# A Nanobody Against the Flagellar Assembly Protein FliW: A Case Study in Recognition

The target was FliW, a flagellar assembly protein, from an unclassified Curtobacterium; the chain shown may be one domain of it. The binder was a nanobody of 126 residues, which meets its target mainly through three loops, CDR1, CDR2 and CDR3. The structures and the binding outcomes alike were computed, and nothing here was measured.

Target sequence: MTTTALTFPTPIAGLSPLRDYTLAPVPDTDGVYALQSVDRPEIRFHILNAATHIPAYQPLPNTDDLDVFVIVTAQRGHDRLHVNLLAPIVVNRTAGTAEQVILPDPDRYPLDVPLTDLIAA

Starting binder sequence: QVQLVESGGGLVQAGDSLRLSCAASGRTFSTSDFGWFRQALGKEREFVAVIWWIDSATYYTDSVKGRFTISRDNAKNTVYLQMNSLKPEDTAVYYCARASRSPGAYVIDEDEYDYWGQGTQVTVSS

The two are predicted to dock like this:
């Protein structure tokens, strides 16, 4: 995947009115991407393709034409990557659009989970 | 416990170069984002530069783009700020800071950083 322009028709929560982003693969990684605001390039998320790394994570119906990504962080004091399962980024590549979906069940879809706990299954 | 110690500041003339170093102690250096901030006398502290750990991408405030370079050496647990073509308006105390969560999304906001060095003075005379 090369660098792709994306529009969020509804801005990411807390980032109104920013709607235009780029999605670019991170070199020398498998399935890690940078999602960066066009208008505010200091706003930059690192996200992970869920189908590649967490195939059991299927929180939404009817995603056959969509790519689902999770935001990646490191916990303070830890040196493992963590992911946000509660608020995935859903990309429609055909439309060039994206949306952050906040899921209703934080016990089932935690905000902050070590990635290694998910891929060992 | 993380400690950050800046060094390399000093008095220089306009047009000179300096390299600041930020030595970090503690674990998790290699998985942390780091920023440089500066505070001129009588002004609020302002963002200068950041380096993201996960992809080594960088971002700079407009006034230093093309003149300053942030870098990191994970083997030495050290972050650097190479400052070229220094101007009198670069005079400030420079602070190294570690982001609370990394990779960070809001890197120009001071509130996103949980550990700060004591600062090193850079003075640029005309």
């Amino acid at each position: 995947m090369t660098t792709t322009a994306l529009t969020f028709p509804t801005p990411i929560a807390g980032l109104s009115p920013l709607r235009d982003y780029t999605l670019a693969p991170v070199p020398d990684t498998d399935g890690v991407y940078a999602l960066q605001s066009v208008d505010r390039p200091e706003i930059r998320f690192h996200i992970l393709n869920a189908a590649t790394h967490i195939p059991a994570y299927q929180p939404l119906p009817n995603t056959d034409d969509l790519d689902v990504f999770v935001i990646v962080t490191a916990q303070r004091g830890h040196d493992r990557l963590h992911v946000n399962l509660l608020a995935p980024i859903v990309v429609n590549r055909t439309a060039g659009t994206a949306e952050q979906v906040i899921l209703p069940d934080p016990d089932r879809y935690p905000l902050d989970v070590p990635l290694t706990d998910l891929i060992a299954a | 416990q993380v400690q950050l110690v800046e060094s390399g500041g000093g008095l220089v003339q306009a047009g000179d170069s300096l390299r600041l170093s930020c030595a970090a102690s503690g674990r998790t250096f290699s998985t942390s984002d780091f920023g440089w901030f500066r505070q001129a006398l009588g002004k609020e502290r302002e963002f200068v530069a950041v380096i993201w750990w996960i992809d080594s991408a960088t971002y700079y405030t407009d006034s230093v783009k093309g003149r300053f370079t942030i870098s990191r050496d994970n083997a030495k647990n050290t972050v650097y700020l190479q400052m070229n073509s220094l101007k009198p308006e670069d005079t400030a105390v420079y602070y190294c800071a570690r982001a609370s969560r990394s990779p960070g999304a809001y890197v120009i906001d001071e509130d996103e950083y949980d550990y700060w060095g004591q600062g090193t003075q850079v003075t640029v005379s005309s």

Numbering runs sequentially along each chain and does not follow an antibody scheme.

The site on FliW combined strand residues, among them Ile43, Arg44, Phe45, His46, Val72 and Thr73, with loop residues such as Leu15, Val26, Pro41, Glu42 and the run from Ala74 to Asp79. It was chemically mixed: Arg44 and Arg76 carried positive charge, Glu42 and Asp79 negative charge, and nonpolar side chains lay between them. In the starting model, CDR2 of the binder covered the area around Arg44 and His46, while CDR3 reached from Leu15 to Arg76. This design was the first template. Each step below altered the template of the moment, which was replaced only when a variant was predicted to bind better.

## 1. Alanine 57 to glutamate, proline 103 to threonine, aspartate 114 to tyrosine

As for these three substitutions together, the binder was predicted to end up binding worse, and the template stayed. In the template, Ala57 in CDR2 rested against the target's Arg44. In CDR3, Pro103 met Thr73, and Asp114 formed a salt bridge with Arg76. The variant's placement was too uncertain to give reliable new contacts. Putting a polar threonine where a nonpolar proline had been may have contributed, but the three changes cannot be separated.

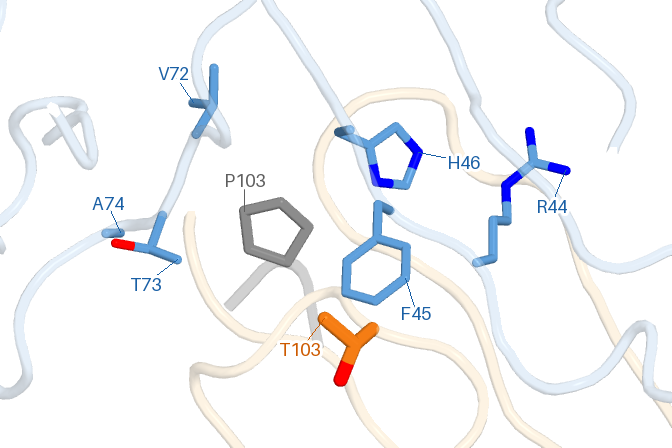
Proline 103 to threonine near Arg44, His46 and Thr73 of the target, with the old side chain in gray, the new one in orange, the target in blue, and the variant laid onto the earlier pose. Each close-up shows one of several predicted models, with close polar atoms joined by dashes; the text counts only contacts that most of the models share.

## 2. Arginine 27 to tyrosine

According to the prediction, the tyrosine 27 variant bound the target no differently from the template, which was retained. Arg27, in CDR1, had no lasting contact with FliW at this stage. Tyr27 did gain one, against Gly77. Glycine has no side chain, so it perhaps offered the new ring too little surface to matter.

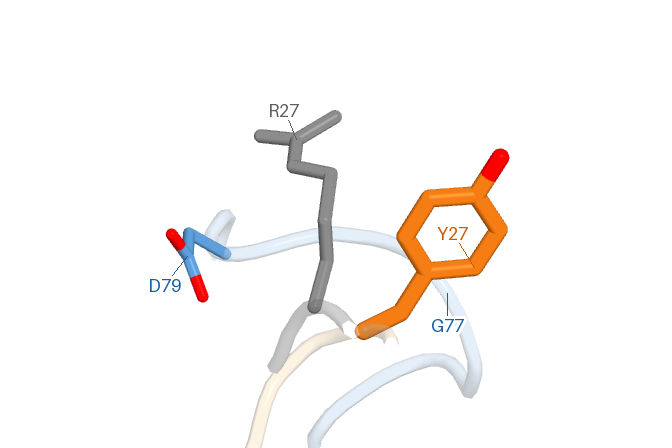
Arginine 27 to tyrosine, beside Gly77 and Asp79 of the target.

## 3. Tyrosine 59 to glycine, arginine 98 to threonine

Looking at this pair of substitutions, the predicted binding verdict was unfavorable, and neither was kept. Tyr59 in CDR2 had lain against the target's Pro41 and Glu42, with a hydrogen bond to Glu42. Arg98 in CDR3 sat close to Arg76, a meeting of like charges. No trustworthy contacts could be read for the variant. Glycine has no side chain to replace the tyrosine ring, which may have outweighed any relief from removing the charge at 98.

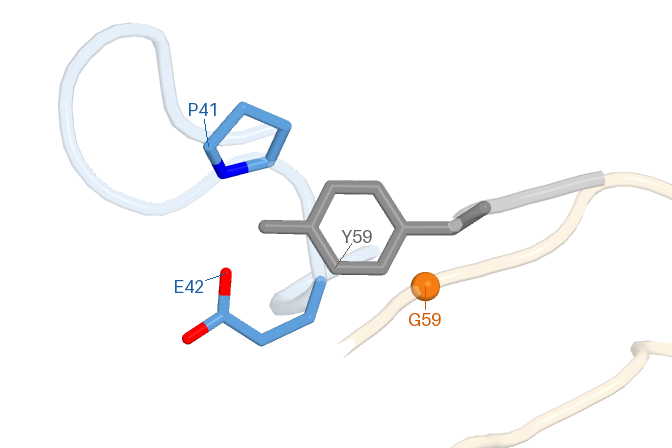
Tyrosine 59 to glycine, facing Pro41 and Glu42 of the target.

## 4. Arginine 101 to leucine, serine 102 to alanine, alanine 105 to valine

As for this CDR3 trio, the binder was predicted to end up binding about as well as before, so the template did not change. Arg101 had only grazed Ala74 and Gln75, whereas Leu101 settled against Gln75. Position 102 lost its backbone-to-backbone hydrogen bond with Ala74. Val105 gave up Ala105's contact with Phe45 and only skimmed Glu42, while the binder's Tyr106 newly met Arg40. Gains and losses may simply have offset one another.

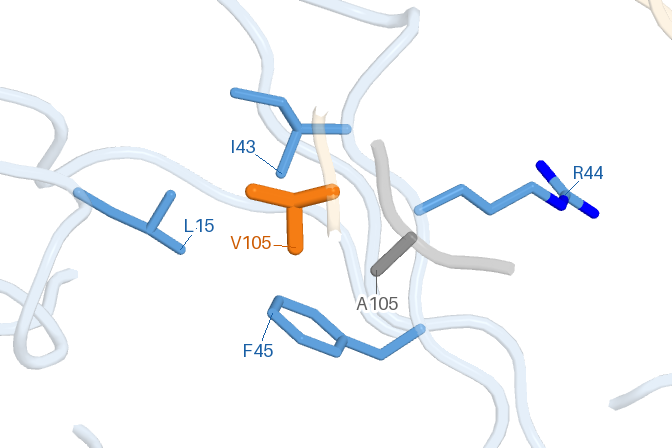
Alanine 105 to valine, near Leu15, Ile43, Arg44 and Phe45 of the target.

## 5. Arginine 98 to valine, tyrosine 106 to histidine, aspartate 114 to proline

According to the prediction, this triple variant bound the target better than the template, and all three substitutions were carried forward. On paper it gave up contacts: Tyr106 had touched Leu15, and Asp114 had held Arg76 in a salt bridge, yet His106 made no durable contact and Pro114 only a marginal one with Arg76. In return, Ser100 came to rest on Arg76, and Ala105 moved from Phe45 to Ile43. Removing Arg98's positive charge from beside Arg76 may have helped, though the three changes were not tested apart.

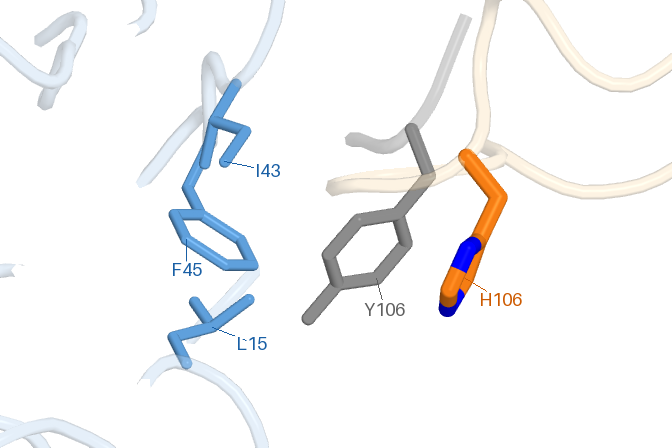
Tyrosine 106 to histidine, near Leu15, Ile43 and Phe45 of the target.

## 6. Aspartate 55 to glutamate

Looking at this single substitution in CDR2, the predicted verdict was strongly unfavorable, and Asp55 stayed. Asp55 had touched Val26 and His46, formed a salt bridge with Arg44 and made a hydrogen bond to His46. With glutamate, the model no longer placed the binder reliably. Glutamate carries the same charge on a longer side chain, so the likely fault was size.

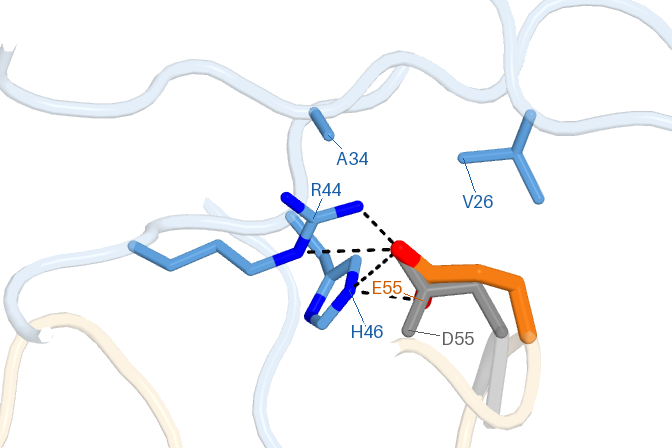
Aspartate 55 to glutamate, among Val26, Ala34, Arg44 and His46 of the target.

## 7. Tyrosine 59 to histidine, serine 100 to phenylalanine, serine 102 to valine

As for this combination, the binder was predicted to end up binding worse, and the template was kept. His59 still lay against Pro41 and Glu42. Phe100, however, lost Ser100's contact with Arg76 and merely brushed Ala74 and Gln75. Position 102 had slight contact with the target before and after. The bulk of phenylalanine in place of a small serine may have been hard to accommodate, although the blame cannot be assigned.

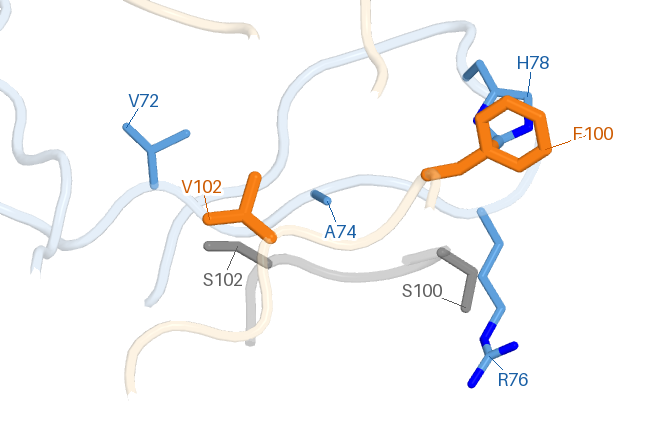
Serine 100 to phenylalanine and serine 102 to valine, near Val72, Ala74, Arg76 and His78 of the target.

## 8. Isoleucine 54 to leucine, alanine 99 to proline

According to the prediction, this double variant bound the target better than the template, and both substitutions were carried forward. The binder shifted in its pose. In CDR2, Ile54 had met His46 and Val72; Leu54 met His46, Val26 and Val32. In CDR3, Pro99 came only marginally near Arg76. Elsewhere, Thr28 gained a hydrogen bond to Arg76, Val98 also reached Arg76, and Arg101 reached Gln75, while Asp55 lost its contacts with Val26 and His46. Leucine's nonpolar side chain probably suited the two valines, but the share owed to Pro99 is unknown.

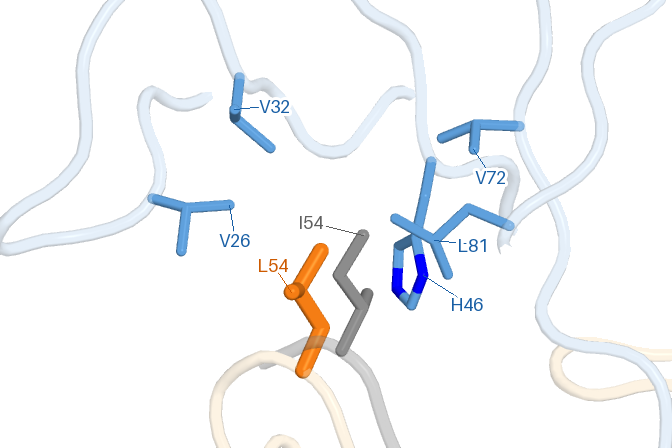
Isoleucine 54 to leucine, among Val26, Val32, His46, Val72 and Leu81 of the target.

## 9. Serine 32 to asparagine, tryptophan 53 to threonine

Looking at this pair, the predicted verdict was unfavorable, and neither substitution was adopted. Asn32 in CDR1 made only glancing contact, much as Ser32 had. In CDR2, Trp53 had covered Ala74 and Leu81, and Thr53 touched neither. CDR1 gained contacts with Gly77, His78 and Asp79, but backbone hydrogen bonds from Ser100 to Arg76 and from Ser102 to Ala74 disappeared. Threonine's polarity may have suited this nonpolar patch poorly.

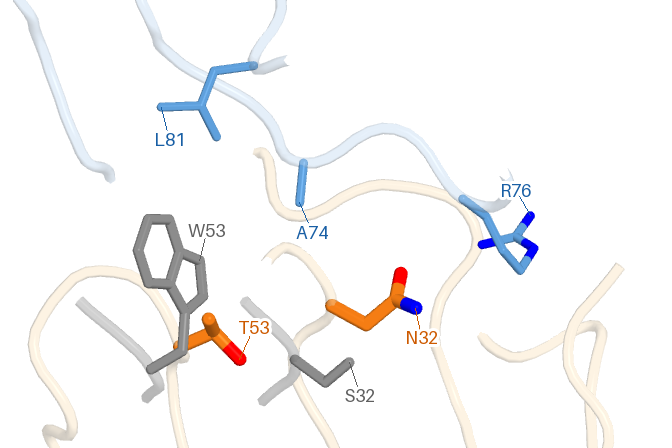
Serine 32 to asparagine and tryptophan 53 to threonine, near Ala74, Arg76 and Leu81 of the target.

## 10. Proline 103 to histidine, tyrosine 115 to glutamine

As for this CDR3 pair, the binder was predicted to end up binding far worse, and the template stayed. Pro103 had touched His46 and Thr73, and Tyr115 had lain against Arg76; both replacements lost those contacts. The pose shifted, and the salt bridge from the binder's Arg27 to Asp79 was lost. New contacts with Gly77, Asp79 and Glu42 evidently did not compensate. Glutamine has no aromatic ring to set against Arg76, which may be part of the reason.

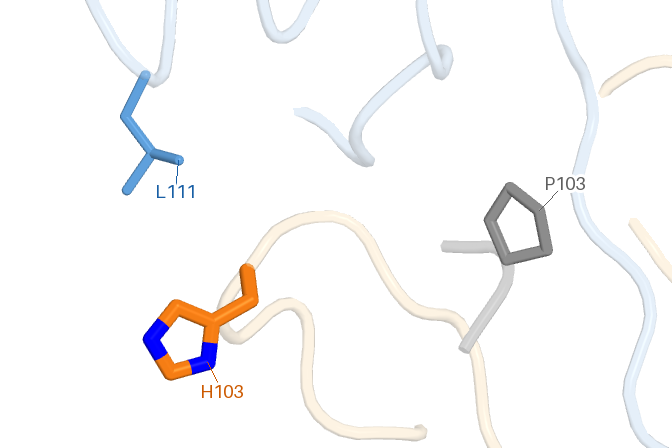
Proline 103 to histidine, beside Leu111 of the target, with the old binder laid onto the new pose.

## 11. Serine 102 to glycine

According to the prediction, the glycine 102 variant bound the target far worse than the template, so Ser102 remained. Its backbone had shared a hydrogen bond with that of Ala74, and Gly102 kept no lasting contact. Arg27's salt bridge with Asp79 and Tyr59's hydrogen bond to Glu42 went too, although Asp55 regained contact with Val26 and His46. Lacking a side chain, glycine is more flexible, and it may have held this stretch of CDR3 less firmly.

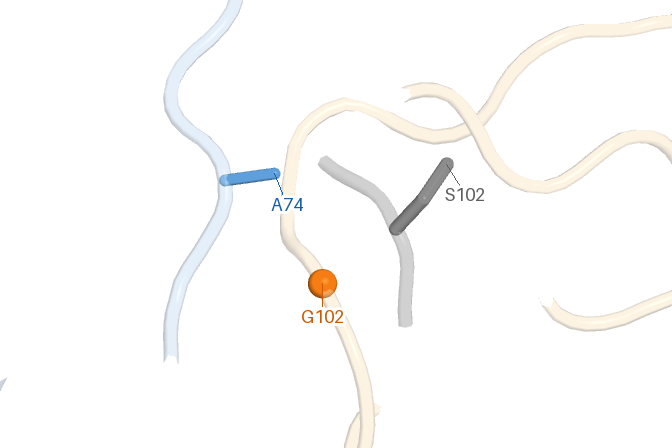
Serine 102 to glycine, beside Ala74 of the target.

## 12. Aspartate 55 to serine

Looking at this substitution, the predicted verdict was strongly unfavorable, and the aspartate was retained. In this template Asp55's remaining contact was its salt bridge with Arg44. The model gave no dependable position for Ser55. Serine is small and polar but uncharged, so it could not replace the ion pair, the probable cause of the loss.

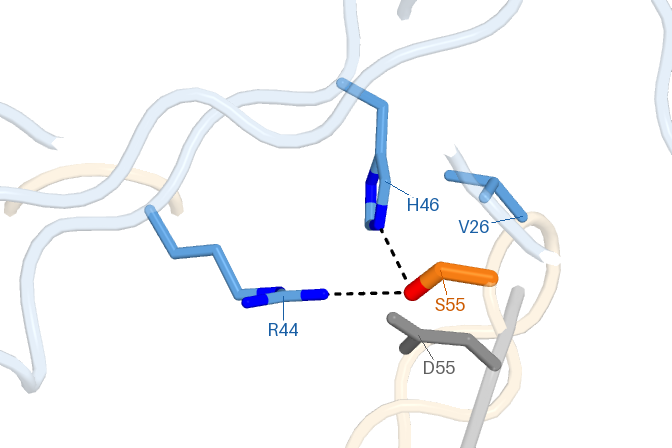
Aspartate 55 to serine, near Val26, Arg44 and His46 of the target.

## 13. Serine 102 to histidine, tyrosine 115 to arginine

As for this pair, the binder was predicted to end up binding far worse, and neither change was kept. His102 lost the backbone hydrogen bond with Ala74, and Arg115 lost Tyr115's contact with Arg76. The pose moved, and Arg27's salt bridge with Asp79 was broken. Arginine at 115 would have brought a positive charge towards the positive Arg76, a plausible handicap, but the larger histidine at 102 may have mattered as well.

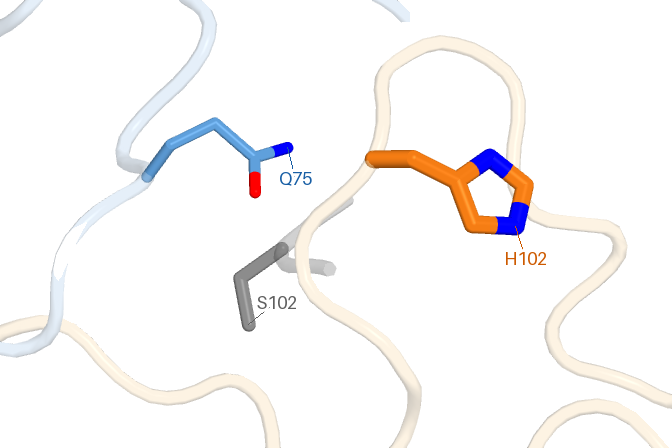
Serine 102 to histidine, near Gln75 of the target, with the old binder laid onto the new pose.

## 14. Threonine 28 to serine, arginine 101 to isoleucine, valine 107 to tyrosine

According to the prediction, this triple variant bound the target far worse than the template, which was kept. Thr28 had made a hydrogen bond to Arg76, Arg101 had touched Gln75 and paired with Asp112, and Val107 had lain against Glu42. The variant could not be placed with confidence. Isoleucine has no charge to offer Asp112, one possible cause among three changes.

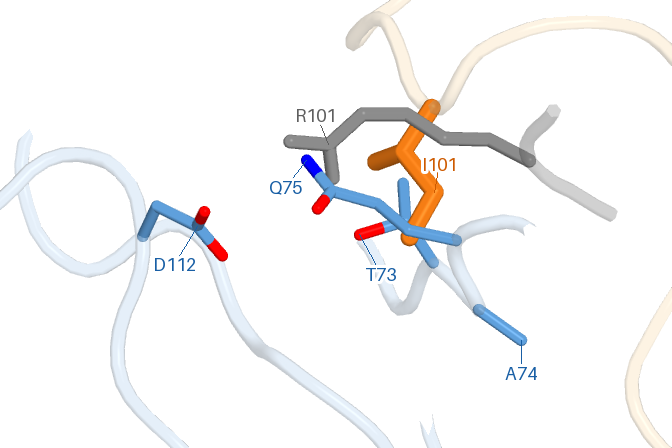
Arginine 101 to isoleucine, near Thr73, Ala74, Gln75 and Asp112 of the target.

## 15. Tyrosine 59 to arginine, proline 99 to asparagine, alanine 105 to proline

Looking at these three together, the predicted verdict was strongly unfavorable, and none was adopted. Tyr59 had kept its place on Pro41 and Glu42, with a hydrogen bond to the latter. Pro99 only skirted Arg76, and Ala105 had no settled contact. The new pose was unreliable. Arginine's charge might have suited Glu42, but it lacks tyrosine's aromatic ring, which was perhaps the greater need.

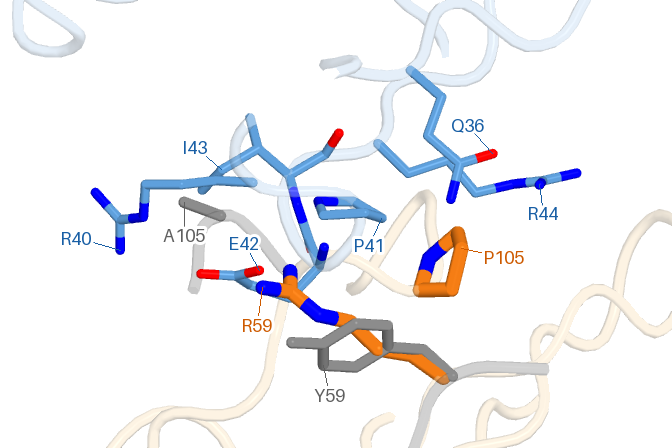
Tyrosine 59 to arginine and alanine 105 to proline, near Arg40, Pro41, Glu42 and Ile43 of the target, with the variant laid onto the earlier pose.

## 16. Tryptophan 53 to leucine

As for this single substitution, the binder was predicted to end up binding better, and Leu53 was carried forward. The local contacts do not explain it: Trp53 had covered Ala74 and Leu81, while Leu53 only grazed Ala74. Elsewhere, Arg27 gained contact with Gly77, including a hydrogen bond to its backbone, and Thr28 exchanged its hydrogen bond with Arg76 for closer packing. Leucine is smaller than tryptophan yet still nonpolar, which may have let the neighboring loops settle.

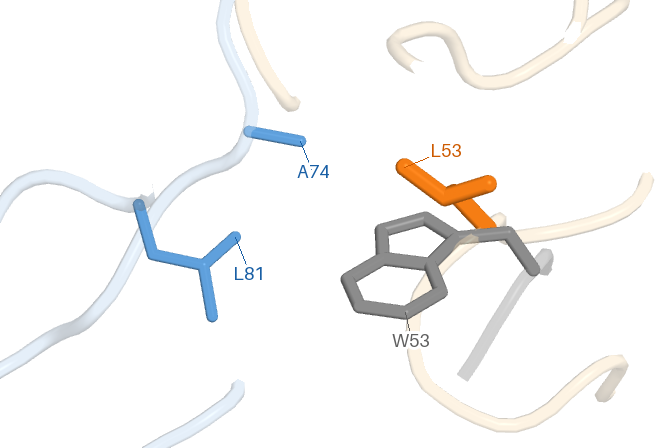
Tryptophan 53 to leucine, near Ala74 and Leu81 of the target.

## 17. Aspartate 55 to tyrosine

According to the prediction, the tyrosine 55 variant bound the target far worse than the template, and Asp55 stayed. It had by now recovered its contacts with Val26 and His46 alongside the salt bridge to Arg44. No reliable pose emerged for the variant. Tyrosine is both bulky and uncharged, so it probably could not serve Arg44 from this position.

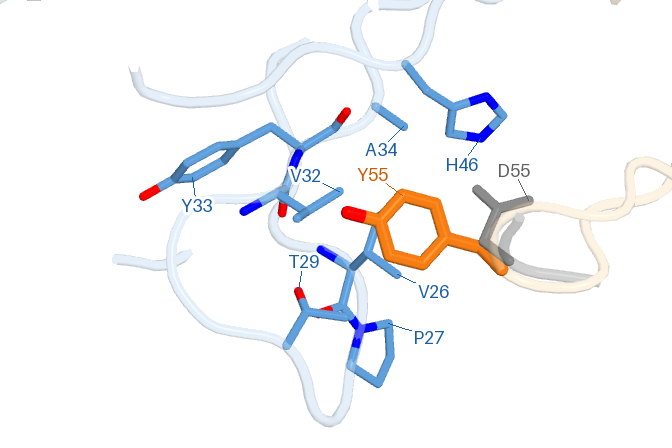
Aspartate 55 to tyrosine, near Val26, Val32, Ala34 and His46 of the target, with the variant laid onto the earlier pose.

## 18. Leucine 54 to alanine, tyrosine 59 to methionine, serine 100 to phenylalanine

Looking at this trio, the predicted verdict was strongly unfavorable, and the template stood. Leu54 had rested on His46 and Leu81, Tyr59 on Pro41 and Glu42, and Ser100 had shared a backbone hydrogen bond with Arg76. The variant's contacts could not be read reliably. Alanine's small side chain leaves much less nonpolar surface than leucine's, one likely loss among three.

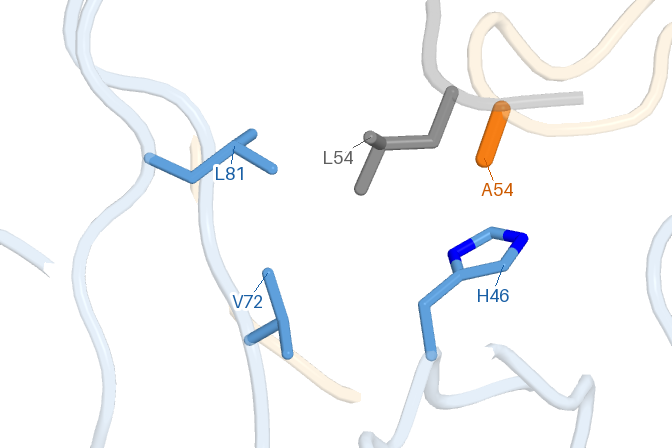
Leucine 54 to alanine, near His46, Val72 and Leu81 of the target.

## The best design

The best design was the template left by step 16. It carried Leu53, Leu54, Val98, Pro99, His106 and Pro114, and it was predicted to bind far better than the starting nanobody.

Final binder sequence: QVQLVESGGGLVQAGDSLRLSCAASGRTFSTSDFGWFRQALGKEREFVAVIWLLDSATYYTDSVKGRFTISRDNAKNTVYLQMNSLKPEDTAVYYCAVPSRSPGAHVIDEDEYPYWGQGTQVTVSS

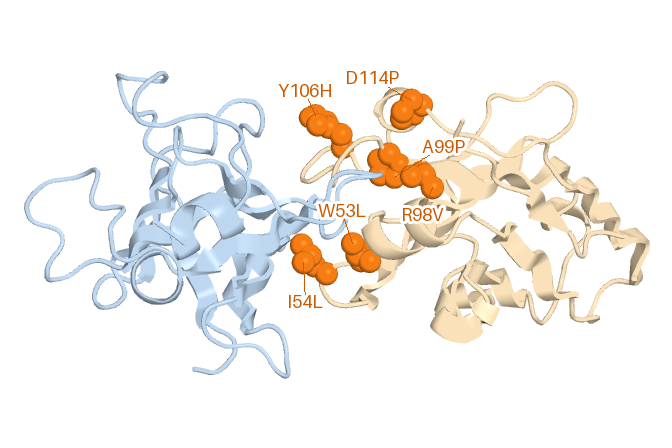
The whole complex, with FliW in pale blue, the binder in pale orange, and the side chains that differ from the start as orange spheres.

## What this target wants from a binder

The predictions favor, above all, an aspartate at binder position 55, facing Arg44 and His46. Glutamate, serine and tyrosine were each tried there alone, and each was predicted to be far worse: the site appeared to want a negative charge on a short side chain.

Position 59 seems to want tyrosine, against Pro41 and Glu42. Glycine, histidine, arginine and methionine all belonged to weaker variants, though always alongside other changes. Beside it, the predictions favor medium-sized nonpolar side chains: leucine at 53, supported by a substitution made alone, and leucine at 54, where the evidence came from combinations.

In CDR3, Ser102 is best left in place. Glycine alone was predicted to be far worse there, histidine and valine appeared in losing combinations, and alanine was neutral in an early one. Tyr115 suits Arg76 better, it seems, than glutamine or arginine did, and phenylalanine at position 100 is best avoided, but these lessons too rest on combined changes.

Charge needs to be placed with care. An uncharged residue such as valine at 98 appears preferable to an arginine beside Arg76, whereas Arg27 is well placed to pair with Asp79 in the final model. A designer would do well to keep Asp55 and Tyr59 fixed, keep positive charge away from Arg76, and explore elsewhere.